# Side-chain swaps in a minibinder against TusB

The surface this binder covers on TusB, a sulfurtransferase complex subunit from Alkalimarinus, centres on a helix near the target's C-terminus and the strand that follows it. The 77-residue minibinder lays two helices across this region and runs a strand alongside the target's own. A computational score, rather than any experiment, lies behind every outcome here, and the structures are likewise predictions.

Target sequence: MTTLHILNRSPKQPQPASQCARFYSNNDSVLLIEDAVYYATSATYQRLLNPFQLRKNQPTPTVYALVEDLEARGLASLIHSDIKPISYDQFVDLTVTHDKTSSWY

Starting binder sequence: NKKEKKIKLLIRKIIIYLFEYIMYKFSTSVEPPPGGAKTITITDPETKKKLKKELKSLIKIQGKILAIILELLKKKQ

Predicted starting complex, target first:
């Protein structure tokens, strides 16, 4: 059973990402939407990874970012190479391939 | 173009809200896990198929609505 974890708060509000990391399991995915896409930039991506790296034997998360939100904020050219940009159409596919969707506010 | 950007952002917020609403409609459970997340569970393959169809339809409709609104704004200017 796999979970799609959705983050929508910017790096200025880091608690949702910290809580997400506590419950992230192997084969889960993280999707950045709205202001959370600021985590997707090369300059800021380490701040997303930090809570995952605090735990021994924690997997590096698989991270997606919604292209529409990246473009709306002018970030599309700044994304970290490990981030997988996705469209709304791919968001639908991602949702239905996981058994759970968890939204961290 | 500032008005155009504001409209795109509003439509995106509405789309995310409708995603959650449609997922909630098809869910077998909605429960907060420890840590405060809202978690929706859908495991049934036939339910996932119906969910996919409805979400794809929403995205198609969203694109059409945005295009119409932006064209109407251009004609008003």
């Amino acid at each position: 059973m796999t979970t799609l974890h959705i983050l929508n708060r910017s790096p200025k509000q880091p608690q949702p990402a910290s809580q997400c990391a506590r419950f992230y399991s192997n084969n889960d995915s993280v999707l950045l939407i709205e202001d959370a896409v600021y985590y997707a930039t090369s300059a800021t991506y380490q701040r997303l990874l930090n809570p995952f790296q605090l735990r021994k034997n924690q997997p590096t998360p698989t991270v997606y970012a919604l292209v529409e939100d990246l473009e709306a904020r002018g970030l599309a050219s700044l994304i970290h190479s490990d981030i997988k940009p996705i469209s709304y159409d791919q968001f639908v596919d991602l949702t239905v391939t996981h058994d759970k969707t968890s939204s961290w506010y | 173009n500032k008005k155009e950007k504001k409209i795109k952002l509003l439509i995106r917020k509405i789309i995310i809200y409708l995603f959650e609403y449609i997922m909630y409609k098809f869910s077998t459970s909605v429960e907060p896990p420890p840590g405060g997340a809202k978690t929706i569970t859908i495991t049934d393959p036939e339910t996932k198929k119906k969910l996919k169809k409805e979400l794809k339809s929403l995205i198609k409709i969203q694109g059409k609505i945005l295009a119409i609104i932006l064209e109407l704004l251009k004609k008003k200017q």

The target's helix presents nonpolar Tyr88, Phe91, Val92 and Val96, polar Thr95, and acidic Asp89 and Asp93. Beyond Asp99, its strand runs from Lys100 to Ser103. Every swap is made in the binder, and each mutant is built on and compared with the current lead, initially the starting design.

## K3E

Problem: What happens when Lys3, early in the binder's first helix, becomes glutamate?

Solution: The mutant ranks about level with the current lead and is not kept. Neither side chain makes a lasting contact with the target, which probably explains why reversing the charge matters so little.

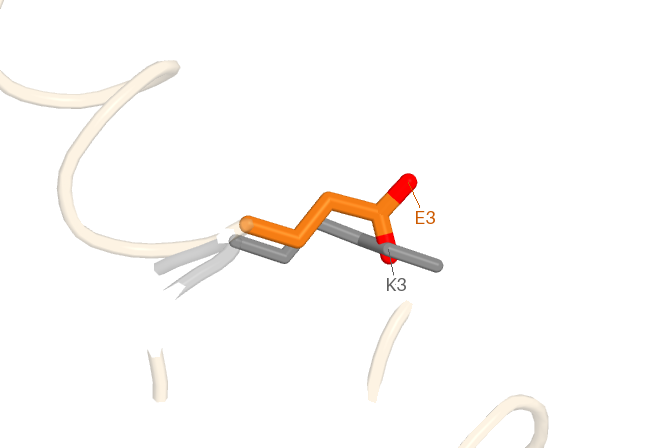
K3E, with no target residue near enough to draw; close-ups show the old side chain in gray, the new in orange and target residues in blue. In every panel, a dashed line is a polar contact in that particular model; the text follows the consensus of the predictions, so the two can differ.

## I15V/I42V

Problem: Do valines change anything at Ile15, in the first helix, and Ile42, in the loop after the second strand?

Solution: The score is essentially unchanged, and the current lead stays. Val15 still rests against the target's Tyr88. Val42 keeps the backbone hydrogen bond to the target's Asp99, a bond that involves no side-chain atoms.

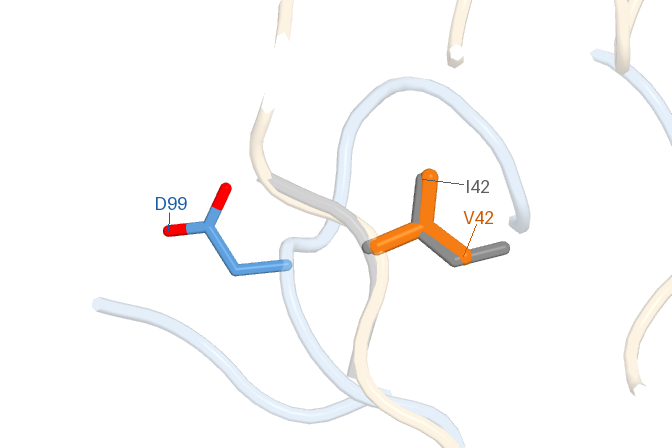
I42V beside the target's Asp99.

## K38R/K52V

Problem: How does the binder fare with arginine at second-strand position 38 and valine at second-helix position 52?

Solution: It ranks lower, so both swaps are dropped. Arg38 preserves the backbone bond to the target's Ser103 and adds packing on Tyr105. Val52 touches the target's Val92 and Val96 but cannot form lysine's salt bridge to Asp93. The binder's Lys56 also loses its bridge to Asp89. Weaker charge pairing plausibly outweighs the added packing, although neither swap is tested alone.

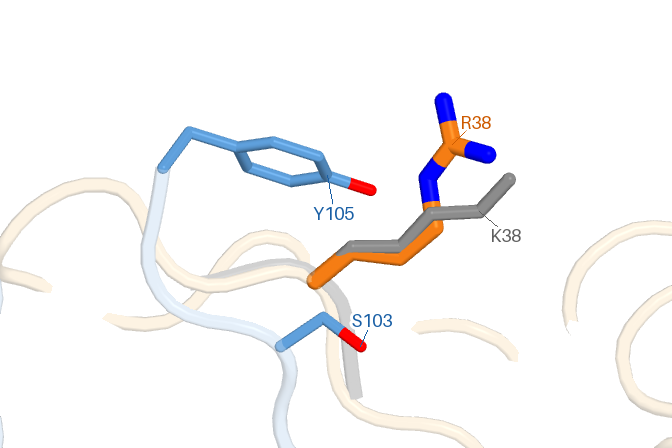
K38R with the target's Ser103 and Tyr105.

## I42V

Problem: What does valine at loop position 42 do by itself?

Solution: It makes no appreciable difference to the ranking and is not adopted. The backbone bond to the target's Asp99 persists. Elsewhere, the binder's Arg12 loses its hydrogen bond to the backbone of the target's Glu68, at no evident cost.

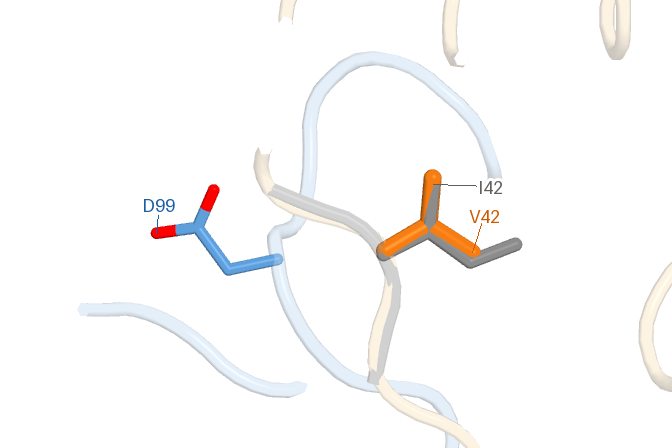
The single swap I42V next to the target's Asp99.

## A37S/K52H

Problem: What follows from serine at second-strand position 37 together with histidine at helical position 52?

Solution: This mutant is inferior by the score and is set aside. Ser37 lies against the target's Trp104, as alanine does. His52 still contacts the target's Val96, but offers Asp93 a hydrogen bond in place of a salt bridge. Histidine is shorter than lysine and mostly neutral, so it is probably a poorer partner for this acid.

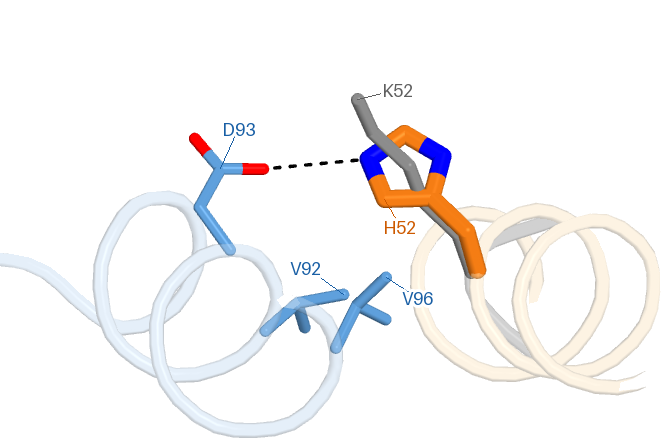
K52H among the target's Val92, Asp93 and Val96.

## A37S/I40V

Problem: How does Ser37 fare when its companion is valine at position 40 of the same strand?

Solution: The two designs rank about equally, and the current lead remains. Ser37 keeps its contact with the target's Trp104, and Val40 keeps the backbone bond to Thr101. Since serine is tolerated here, His52 becomes the likelier cause of the previous mutant's decline.

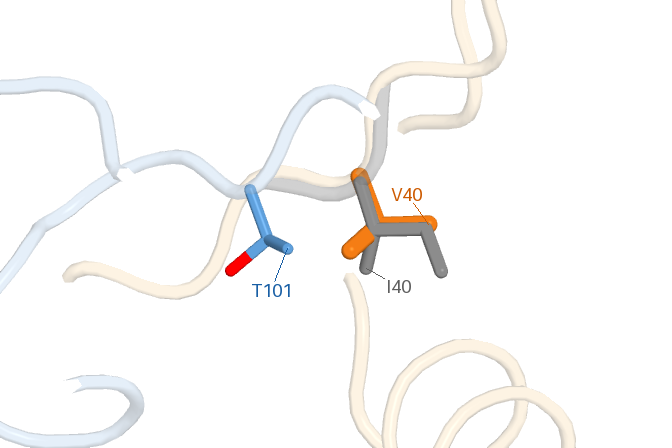
I40V alongside the target's Thr101.

## L9G/L55W

Problem: What results from glycine at position 9 in the first helix and tryptophan at position 55 in the second?

Solution: The mutant ranks far lower and is discarded. In the current lead, Leu9 only grazes the target's Ala72, while Leu55 sits against Val92. The mutant has no reliably predicted placement, so its contacts cannot be read. Glycine may destabilize the helix, tryptophan may crowd the interface, or both.

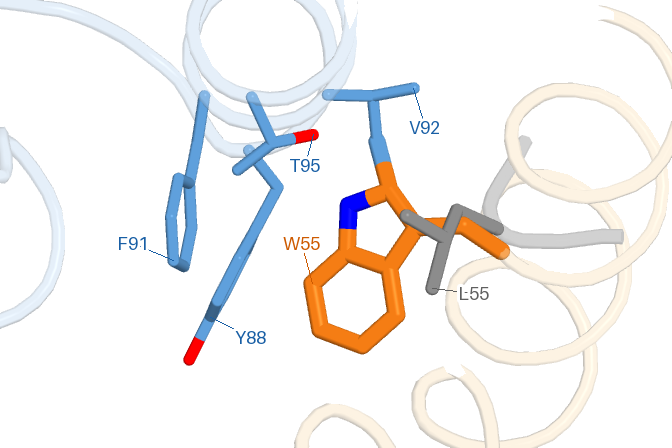
L55W with the target's Tyr88, Phe91, Val92 and Thr95.

## F19Y

Problem: What is the effect of adding a hydroxyl to Phe19 in the first helix?

Solution: The mutant ranks higher and becomes the current lead. Phenylalanine packs against the target's Phe91 and Val92. Tyrosine keeps the Phe91 contact, exchanges Val92 for Thr95, and hydrogen-bonds to that threonine. The binder's Ile59 also gains contact with the target's Asp89. This lone swap earns the credit, probably because a ring with a polar tip suits a nonpolar patch bordered by a hydroxyl.

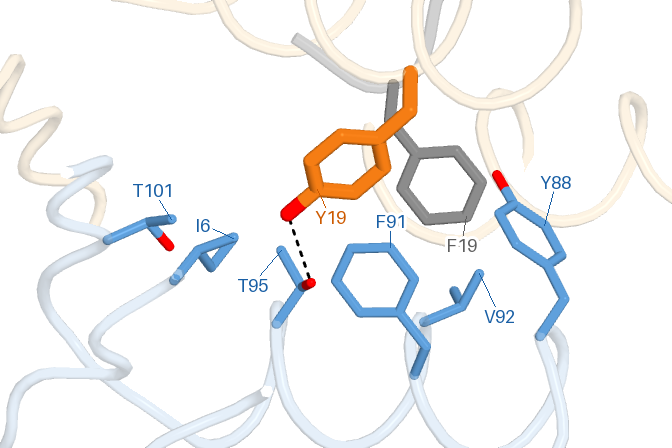
F19Y amid the target's Ile6, Tyr88, Phe91, Val92, Thr95 and Thr101.

## L51N/L58I

Problem: Can two leucines of the second helix, 51 and 58, be exchanged for asparagine and isoleucine?

Solution: The result is far inferior by the score, and neither swap is kept. Leu51 covers the target's Val96 and Leu58 meets Tyr88, but the mutant's position on the target is too uncertain to describe. Polar asparagine is a poor match for valine, and isoleucine branches closer to the backbone than leucine. Either could disturb the fit.

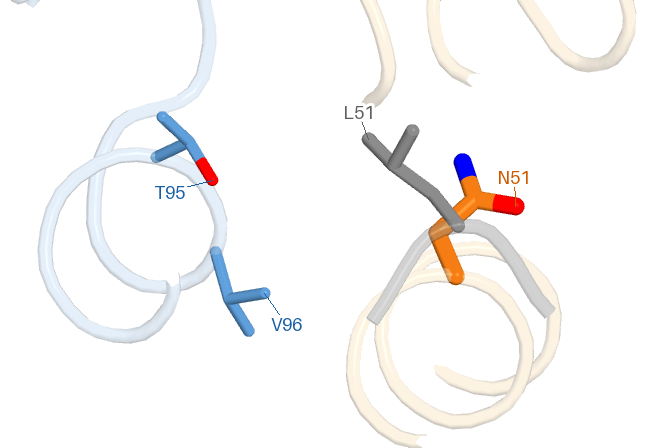
L51N near the target's Thr95 and Val96.

## L55F

Problem: What happens with phenylalanine at position 55 of the second helix?

Solution: The mutant ranks far below the current lead and is dropped. Phe55 touches the target's Val92 and Thr95, as leucine does, but a backbone hydrogen bond with Tyr88 disappears. Nearby, the binder's Leu51 comes away from Val96, and Lys56 loses both Val92 and its salt bridge to Asp93. The ring seems too bulky to let the helices sit together, which would also fit the earlier Trp55 result.

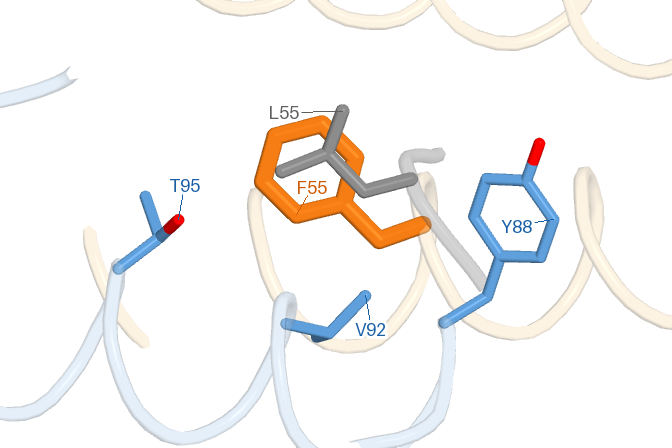
L55F facing the target's Tyr88, Val92 and Thr95.

## Y19W/L51Y

Problem: How do tryptophan at first-helix position 19 and tyrosine at second-helix position 51 perform together?

Solution: They rank much lower, and the current lead stands. Trp19 extends its packing to the target's Ile6 and Thr101 but forfeits the hydrogen bond to Thr95, and the binder's Met23 loses Thr101. Tyr51 stays on the target's Val96 and hydrogen-bonds to the backbone of Thr95 and Val96. The new contacts do not account for so large a fall; crowding or the lost bond might, and either swap could be responsible.

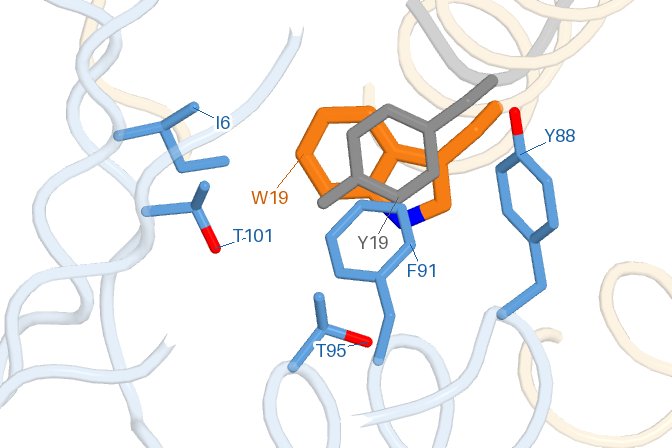
Y19W with the target's Ile6, Tyr88, Phe91, Thr95 and Thr101.

## I40V

Problem: Does shortening Ile40 in the second strand matter on its own?

Solution: The ranking hardly moves, so isoleucine stays. Both residues make the same backbone bond to the target's Thr101. Both are also branched side chains that favor strands, which may make them interchangeable here.

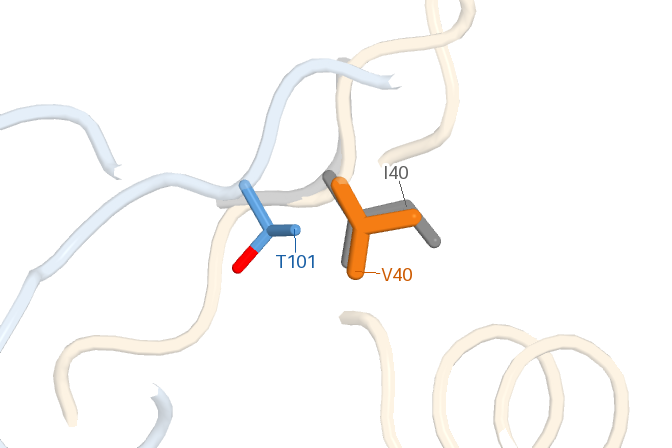
The single swap I40V beside the target's Thr101.

## K5M/K48M

Problem: What if methionine replaces Lys5 in the first helix and Lys48 in the second?

Solution: The mutant is inferior by the score and is not retained. Position 5 only brushes the target around Ala72, before and after. Met48 still touches the target's Val96 but loses lysine's hydrogen bond to that residue's backbone and its salt bridge to Asp99. The binder's Ile42 and Thr43 also let go of Asp99, and Leu51 of Val96. Lys48 therefore looks like an anchor for this corner, though the paired swap prevents certainty.

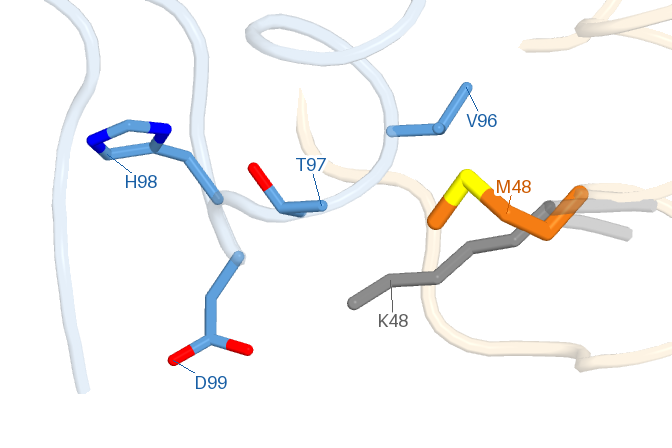
K48M with the target's Val96, Thr97, His98 and Asp99.

## K38M

Problem: What does methionine do in place of Lys38 in the second strand?

Solution: It scores about the same, leaving the current lead in place. The backbone bond to the target's Ser103 survives, while packing against Tyr105 is lost. Neither that packing nor the positive charge appears essential.

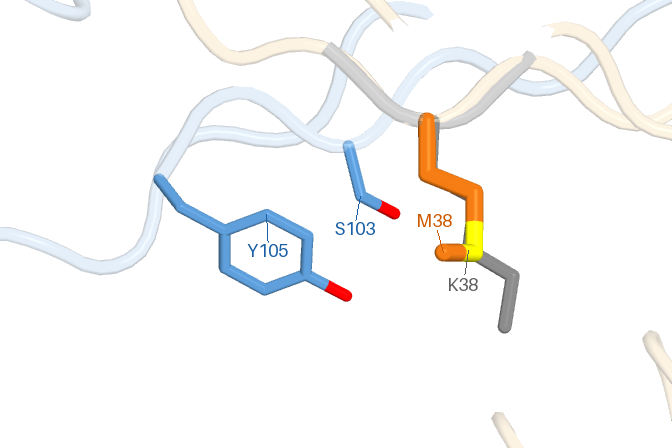
K38M near the target's Ser103 and Tyr105.

## L9I/K38V

Problem: What comes of isoleucine at first-helix position 9 combined with valine at strand position 38?

Solution: This mutant is superior by the score, and both swaps enter the current lead. Where leucine only skims the target's Ala72, Ile9 packs against Ala72 and Arg73. The binder's Lys5 and Arg12 gain contacts with the target's Arg73 and Asp69, respectively. Val38 retains the Ser103 backbone bond and the Tyr105 contact. Closer helix packing or valine's preference for strands could explain the gain, but their shares cannot be separated.

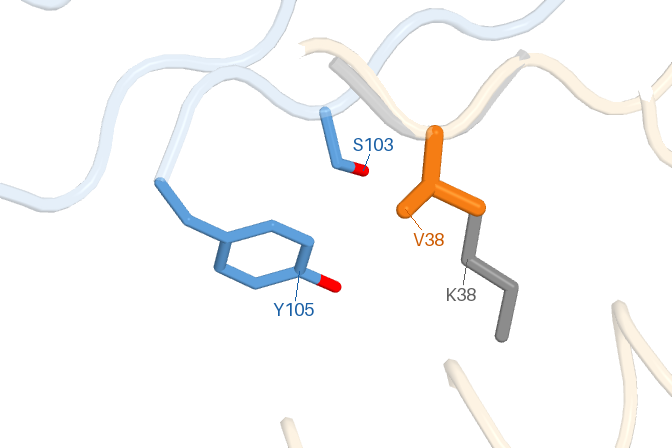
K38V against the target's Ser103 and Tyr105.

## P33L/Q62T

Problem: How does the design respond to leucine at position 33 in the first strand and threonine at 62 in the second helix?

Solution: It ranks higher, and both swaps are carried forward. Pro33 has no persistent target contact, whereas Leu33 nestles against the target's Phe23 and Trp104. Thr62 gives up glutamine's faint contact with the target's Glu68. Elsewhere, the binder's Glu20 gains a hydrogen bond to Ser103, Lys56 gains one to the Asp89 backbone, and Arg12 meets Tyr88, while the recent contacts with Arg73 and Asp69 fade. Covering two aromatic rings with leucine is the likeliest benefit, although no mutant isolates it.

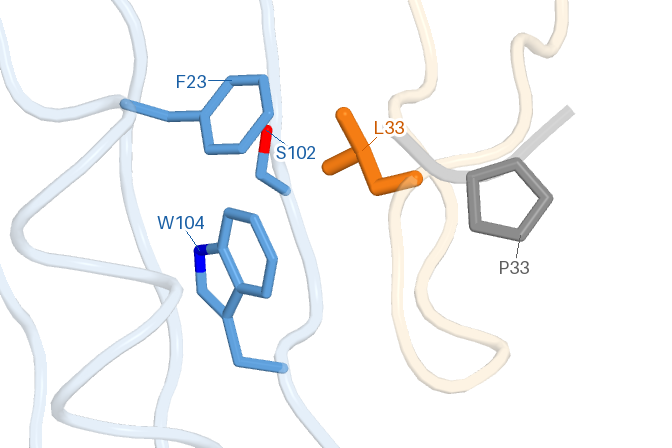
P33L with the target's Phe23, Ser102 and Trp104.

## L33W/T39Q

Problem: What is the outcome of tryptophan at first-strand position 33 and glutamine at second-strand position 39?

Solution: The pair ranks lower and is left behind. Trp33 keeps the target's Phe23 but loses Trp104, and the binder's Glu20 loses its bond to Ser103 and its packing on Tyr105. Gln39 reproduces threonine's contact with the target's Lys100 and hydrogen bond to Ser102. The lost contacts point toward a poorly fitting tryptophan, though glutamine's weaker preference for strands may contribute.

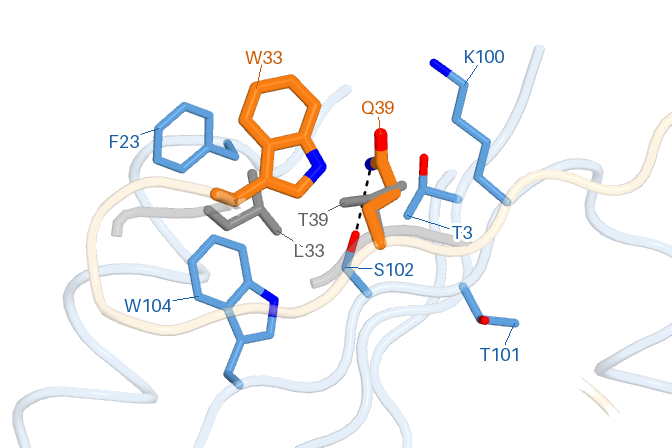
L33W/T39Q with the target's Thr3, Phe23, Lys100, Thr101, Ser102 and Trp104.

## I15L/V38A

Problem: What changes with leucine at first-helix position 15 and alanine at strand position 38?

Solution: The mutant roughly ties with the current lead and is not taken up. Leu15 preserves the packing on the target's Tyr88. Ala38 loses the backbone bond to Ser103 and only skims the target's strand, while the binder's Ile59 gains contact with Val92. The contacts do not make clear why losing that bond costs so little.

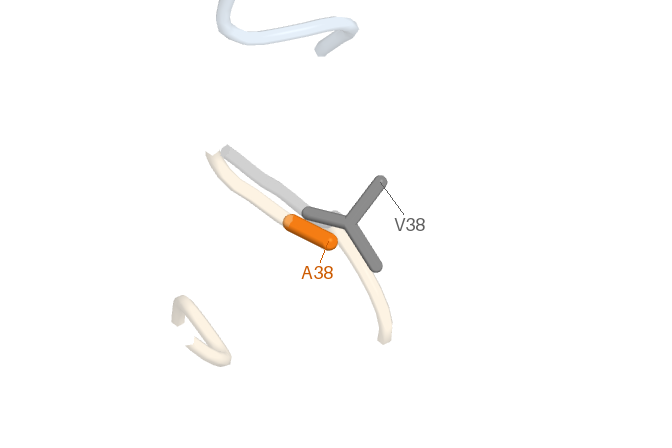
V38A, with no target residue close enough to be shown.

## The resulting design

The best design overall is the P33L/Q62T mutant, which carries L9I/F19Y/P33L/K38V/Q62T relative to the start. It ranks far higher than the starting binder, and its interface is predicted with confidence.

Final binder sequence: NKKEKKIKILIRKIIIYLYEYIMYKFSTSVEPLPGGAVTITITDPETKKKLKKELKSLIKITGKILAIILELLKKKQ

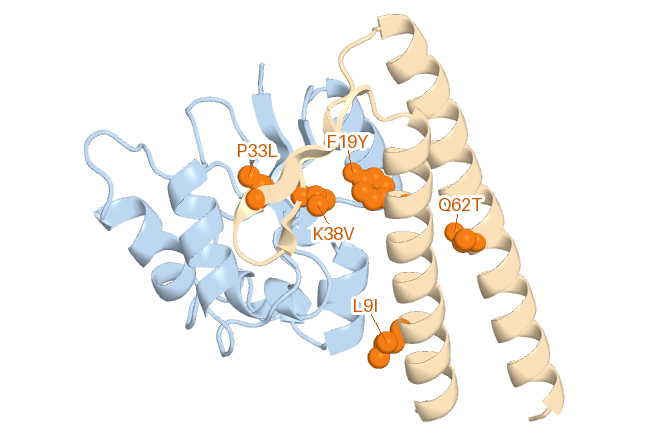
The whole final complex, with the target pale blue, the binder pale orange and side chains that differ from the start as orange spheres.

## What this target wants from a binder

The predictions favor closely fitted nonpolar packing along the target's helix. Tyrosine at binder position 19 covers Phe91 and hydrogen-bonds to Thr95, while leucines at 51 and 55 meet Val96 and Val92. At binder position 15, isoleucine, valine or leucine can each serve against Tyr88.

Around that patch, they favor positive charge, with the binder's Lys48 facing Asp99, Lys52 facing Asp93, and Lys56 facing Asp89 and Asp93. Along the target's strand, binder positions 38, 40 and 42 pair through their backbones and accept some variety in side chain. Leucine at binder position 33 appears well sized for the target's Phe23 and Trp104.

The clearest thing to avoid is an aromatic ring at position 55. On the less certain evidence of paired swaps, the predictions also disfavor removing the charge at 48 or 52, placing tryptophan at 19 or 33, and replacing Leu51 with asparagine or tyrosine.